Interviewer: A tryptophan in a helical stretch rich in methionine marks this site on a bacterial YCII-related domain-containing protein. The binder is a nanobody, numbered sequentially rather than by an antibody scheme.

The target reads: MRVMVLVKATTESEAESAPPEWTAEMMQAMGRFNDDLREAGILLAAEGLQPSRHGKRVAFDGADRTVIDGPFAQTSELVAGYWLWEVRDMDEAVAWVKRCPNPMPVPSEIEIRPLYERRASD

The starting binder, our first reference, reads: QVQLAETGGGLVQPGGARTLSCAASESLFFFQSFGWYRQAPGKPRELVAEIRGSGSPNYGDSLKGRFTISRDNAANTVNLQMNNLAPEDTALYYCNADFSWLGFKFDYWGQGTQVTVSS

Predicted structure:
């Protein structure tokens, strides 16, 4: 099954602020984690996103299309980065996320969301 | 720490060719650029070639056509093919990787590898 693995934003990722030594250590540990995912055949895609101040939303209301510029207020609902994984089940996805180094210099969350599949495979 | 290791430098005859290789010690995800710079004595460091994200290569002025950069994601390397070398190509060649992820940025440089084109 495929899952989206969503790194939730923090004040720090939105402000692009963290101690340089922490950032270097985190990026090194994250590189090792991603290598493990690749060797396991799990890693399909991964990308980081810029802070929401560079983002836009398009609001749909009937025929209306309204552009809203960032930044956006609900920081913990924003996405700072993501993976796409191929896993057996949600328990495997959770086990891998537990091994992930914390991507933020503060307490943070990673959300796992299954994709709709067109056709199940046995 | 992530380390960048350059190989392939040395002495080359004018008109010759050489391939430089740069390997990262660990997988570097979400890089902004991965490529090569050079510095001749008494001159500022200048861009030779880089690959930004998944985009097309970018080359320093007047180097396109003689120099070709390529990336091997499986080996986590970037290679620089240099053709028709001239004495003005004599320089210390540095591997560089510029990374940002989740709004956090930092920059890696190799130690450099010397390319000397005999005059």
């Amino acid at each position: 099954m495929r899952v989206m693995v969503l790194v939730k934003a923090t004040t720090e990722s939105e402000a692009e602020s963290a101690p340089p030594e922490w950032t270097a250590e985190m990026m090194q540990a994250m590189g090792r984690f991603n290598d493990d995912l690749r060797e396991a055949g799990i890693l399909l895609a991964a990308e980081g996103l810029q802070p929401s101040r560079h983002g836009k939303r398009v609001a749909f209301d009937g025929a209306d299309r309204t552009v809203i510029d960032g930044p956006f207020a609900q920081t913990s609902e924003l996405v700072a980065g993501y993976w796409l994984w191929e896993v057996r089940d949600m328990d495997e996805a959770v086990a891998w996320v537990k091994r992930c180094p914390n991507p933020m210099p503060v307490p943070s969350e990673i959300e796992i969301r299954p994709l709709y599949e067109r056709r199940a495979s046995d | 720490q992530v380390q960048l290791a350059e190989t392939g430098g040395g002495l080359v005859q004018p008109g010759g060719a050489r391939t430089l290789s740069c390997a990262a010690s660990e997988s570097l995800f979400f890089f902004q650029s991965f490529g090569w710079y050079r510095q001749a004595p008494g001159k500022p460091r200048e861009l030779v070639a880089e690959i930004r994200g998944s985009g097309s290569p970018n080359y320093g002025d007047s180097l396109k056509g003689r120099f070709t950069i390529s990336r091997d994601n499986a080996a986590n390397t970037v290679n620089l093919q240099m053709n028709n070398l001239a004495p003005e190509d004599t320089a210390l060649y540095y591997c560089n990787a510029d990374f940002s992820w989740l709004g956090f940025k930092f920059d890696y440089w190799g130690q450099g590898t010397q390319v000397t084109v005999s005059s």

How certain is what follows?

Designer: Structures and binding effects alike are computed, not measured, and may be mistaken.

Interviewer: The first step is S27N+W101F, in the binder's CDR1 and CDR3 loops. What do the old residues touch, and does the pair damage binding?

Designer: The starting binder has no reliable placement, so I can't assign contacts. Predicted binding does suffer. The variant is just as hard to place, and neither swap can be blamed alone.

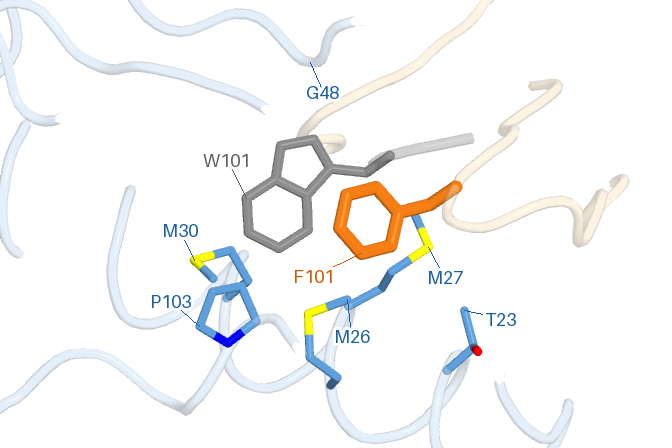
W101F near target M26, M30 and P103, with the old side chain gray, the new one orange and target residues blue. In every panel, a dashed line is a polar contact in that particular model; a bond that most other predictions lack is treated as absent in the text.

Interviewer: G103N gives a CDR3 glycine, its partners unknown, a polar side chain. Does the modelled complex tighten or loosen?

Designer: It loosens, and the pose stays uncertain. The loop may need glycine's flexibility or small size.

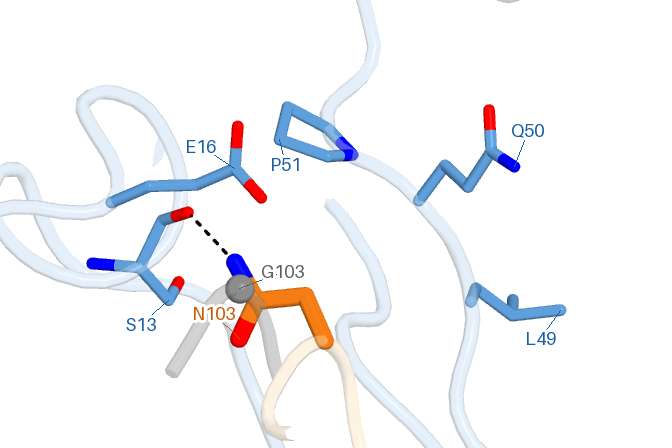
G103N with target S13, E16 and L49.

Interviewer: Could F30I, replacing an unplaced CDR1 ring with a branched side chain, give a tighter hold?

Designer: No, the predicted hold is looser. Without a dependable pose, contacts can't tell us why.

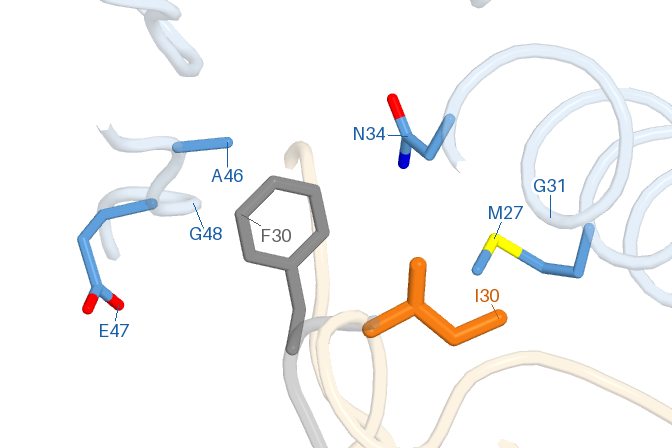
F30I with target M27, G31 and N34.

Interviewer: E26D shortens a CDR1 acid, also without known partners. Is the interaction likely to be reinforced?

Designer: No, it is likely left about as it is, and still unplaced. Keeping the charge may make this a mild change.

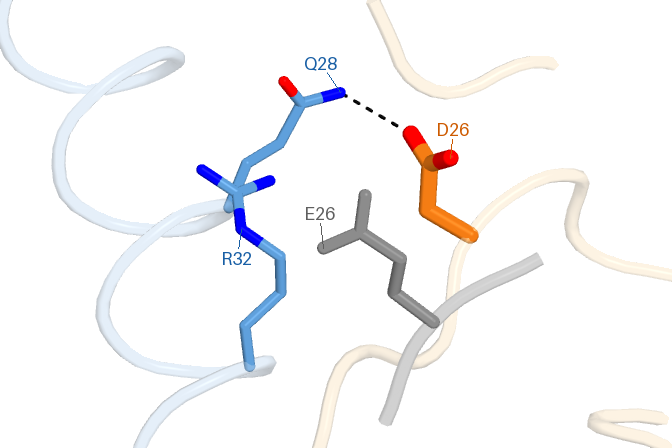
E26D with target Q28 and R32.

Interviewer: Back at the CDR3 glycine, does G103R hurt binding?

Designer: Yes, in the prediction. No clear pose emerges, but arginine, like asparagine, adds bulk and restricts the backbone.

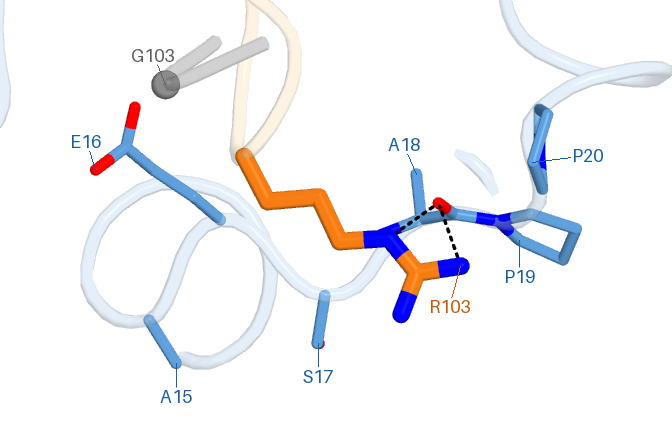
G103R with target E16, S17 and A18, the old binder overlaid on the new pose.

Interviewer: L102A trims the neighboring leucine, whose contacts are also unresolved. Should it keep, gain or lose binding?

Designer: It is likely to keep it, with the placement still in doubt. Leucine's extra bulk seems to add little in this binder.

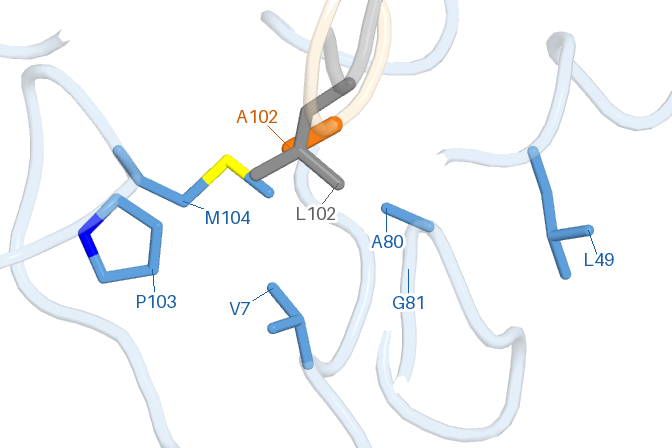
L102A with target V7, A80 and P103.

Interviewer: Assess whether L102Q, making that same position polar, damages binding.

Designer: It does; predicted binding suffers. There are again no trustworthy contacts, but since alanine is tolerated, polarity may be the trouble. The starting binder remains the reference.

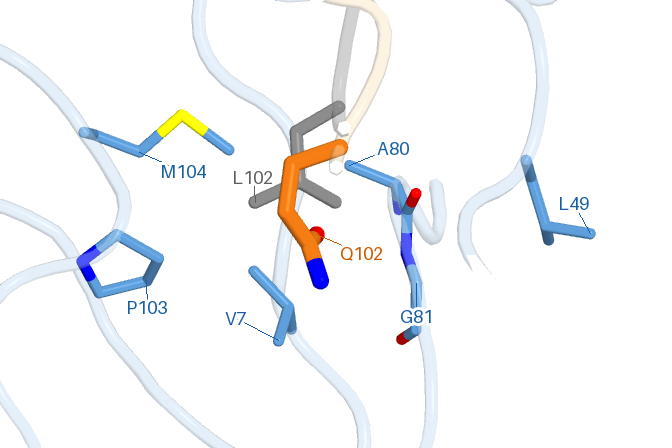
L102Q with target L49, A80 and M104.

Interviewer: F31M exchanges a CDR1 ring with no established contacts for a flexible chain. In the model, is the complex tighter or looser?

Designer: Tighter, and this becomes the reference. The binder now has a definable pose, yet its M31 makes no consistent contact with the target. Any benefit is presumably indirect, perhaps through the loop's shape.

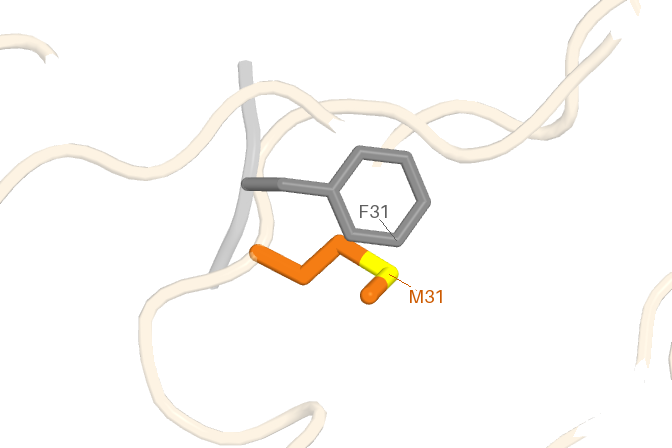
F31M, with no target residue close enough to draw.

Interviewer: In that pose, binder L102 rests against target S13, A18 and M104. Could L102K strengthen the hold?

Designer: No, the predicted hold is far looser, and the pose becomes unreliable. Burying a charge beside alanine and methionine is probably costly, which fits glutamine's result.

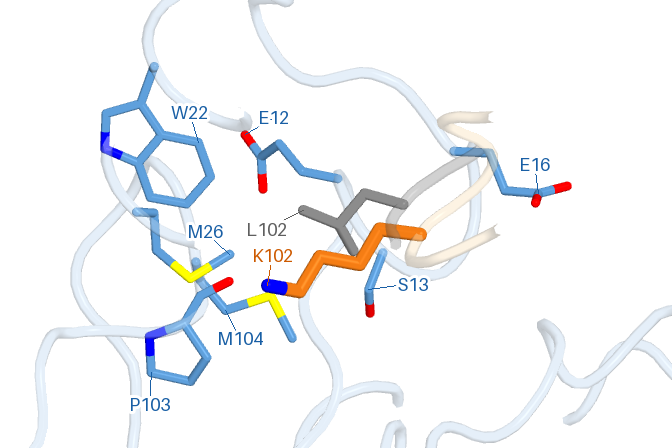
L102K with target S13 and M104, the variant overlaid on the earlier pose.

Interviewer: F106N removes a CDR3 ring that lies against target T23 and M27. Is that likely to reinforce the interaction?

Designer: No, it likely leaves it much the same, so the reference stands. The pose shifts, with the asparagine touching target T23 and A24. Binder F104 picks up target S17 and P105, while binder L102 leaves target M104. These gains and losses may cancel.

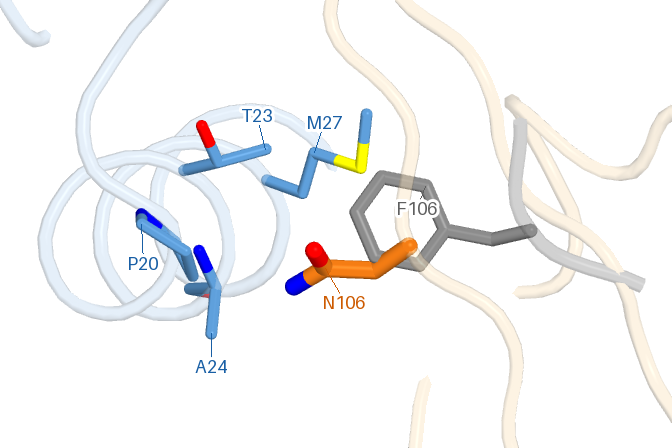
F106N with target T23, A24 and M27.

Interviewer: Binder G103 now makes a backbone hydrogen bond to target E16. Does G103Y hurt?

Designer: Yes, it hurts predicted binding, and the binder no longer settles convincingly. A large ring may disturb the loop shape that allows the bond.

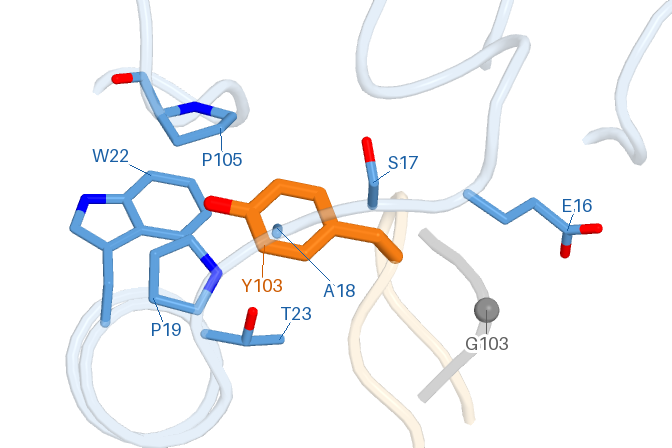
G103Y with target E16, A18 and W22, the variant overlaid on the earlier pose.

Interviewer: What about G103R on this reference, where the glycine bonds to that acidic E16? Is binding expected to hold, rise or fall?

Designer: To fall, and the pose is again uncertain. An opposite charge nearby doesn't guarantee a salt bridge. Asparagine, tyrosine and arginine all fare worse, suggesting a need for glycine's size or flexibility.

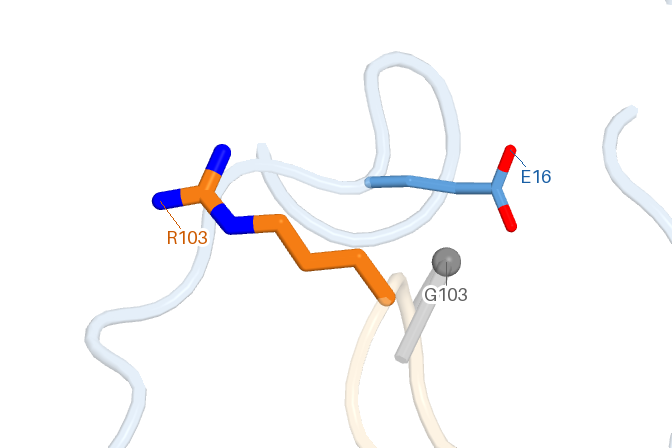
G103R with target E16.

Interviewer: L102I moves the branch point of the leucine touching target S13, A18 and M104. Assess whether it damages binding.

Designer: It doesn't; predicted binding improves, and we carry it forward. The pose shifts, setting the isoleucine against target A80, on a strand, and P103. Binder W101 gains target M30, binder F104 gains target P105, and binder F106 trades target M27 for P20. Isoleucine stays nonpolar, unlike glutamine or lysine, and its shape may seat the whole loop better.

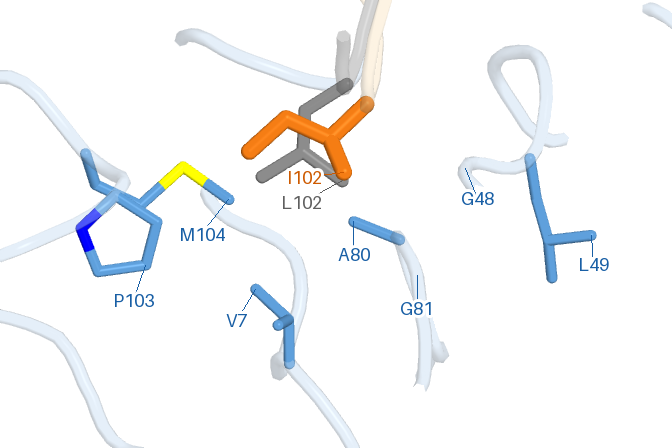
L102I with target A80, P103 and M104, the old binder overlaid on the new pose.

Interviewer: F99M replaces a CDR3 ring that has no lasting target contact. Does the computed complex tighten or loosen?

Designer: It tightens, giving a new reference. The methionine reaches target M27, although binder W101 loses touch with target G48. A flexible, greasy chain can probably fit against this helix where a rigid ring cannot.

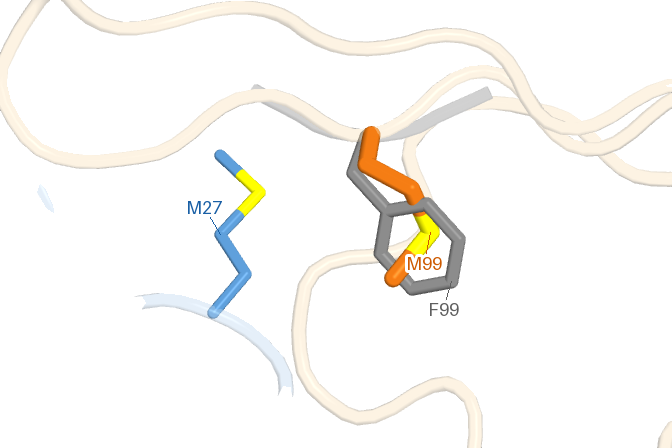
F99M with target M27.

Interviewer: E26W+S27T changes CDR1. Binder E26 touches and hydrogen-bonds to target Q28 and forms a salt bridge with R32, while binder S27 only grazes target D35. Could the pair give a tighter hold?

Designer: Yes, a tighter one in the prediction, and both swaps join the reference. The tryptophan gives up the glutamate's polar bonds and lies on target Q28 and G31. The threonine hydrogen-bonds to target D35 and R38, with a backbone bond to D35 too. Binder Y108 now leans on target A24 and bonds to its backbone, while binder F29 loses target A46 and binder F30 loses target M27.

Plausibly the target's glycine leaves room for a broad ring, and the hydroxyl suits the charged residues farther along the helix. The swaps come together, so neither gets sole credit.

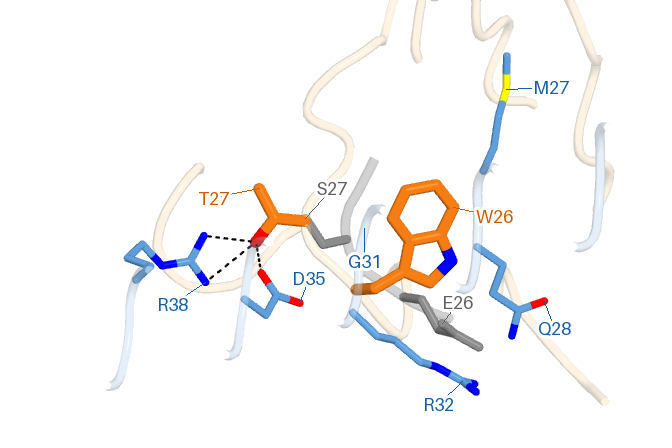
E26W+S27T with target Q28, G31, D35 and R38.

Interviewer: D98R reverses a CDR3 charge that makes no regular target contact. Is the interaction likely to be reinforced?

Designer: No, it is likely undermined, so the reference stays. The arginine finds no steady partner on the target either. Binder F29 gains target G31, but binder T27 loses its hydrogen bond to target R38. The swap may disturb how the loops sit together.

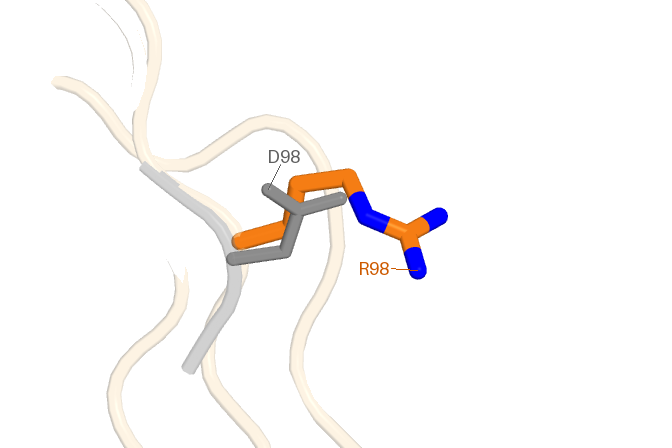
D98R, with no target residue near enough to show.

Interviewer: Which design comes out best overall?

Designer: The one carrying E26W+S27T+F31M+F99M+L102I. Its predicted binding is far better than the starting binder's, and its interface is modelled with confidence.

Its sequence is: QVQLAETGGGLVQPGGARTLSCAASWTLFFMQSFGWYRQAPGKPRELVAEIRGSGSPNYGDSLKGRFTISRDNAANTVNLQMNNLAPEDTALYYCNADMSWIGFKFDYWGQGTQVTVSS

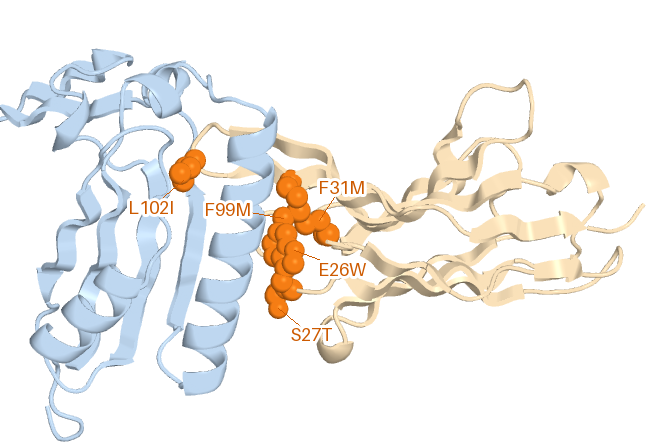
The whole final complex, with the target pale blue, the binder pale orange and side chains that differ from the start as orange spheres.

Interviewer: What does this target want from a binder?

Designer: The predictions favor a largely nonpolar CDR3. Binder W101 covers target M26, M30, G48 and P103, while binder F104 meets the target's tryptophan, W22, along with E12, S13, A18, M104 and P105. Position 102 favors isoleucine, against target A80, P103 and M104, and position 99 favors methionine, against target M27. Binder F106 and Y108 flank target A24, though 106 tolerates asparagine in an earlier design.

In CDR1, they favor tryptophan at 26 together with threonine at 27, pairing a broad ring on the helix with hydrogen bonds to target D35 and R38. Binder F29 rests on target N34 and L43, and binder F30 on target M30. Methionine is preferred to phenylalanine at binder position 31, despite making no steady contact.

They argue against glutamine or lysine at binder position 102, replacing the glycine at 103, isoleucine at 30 and arginine at 98.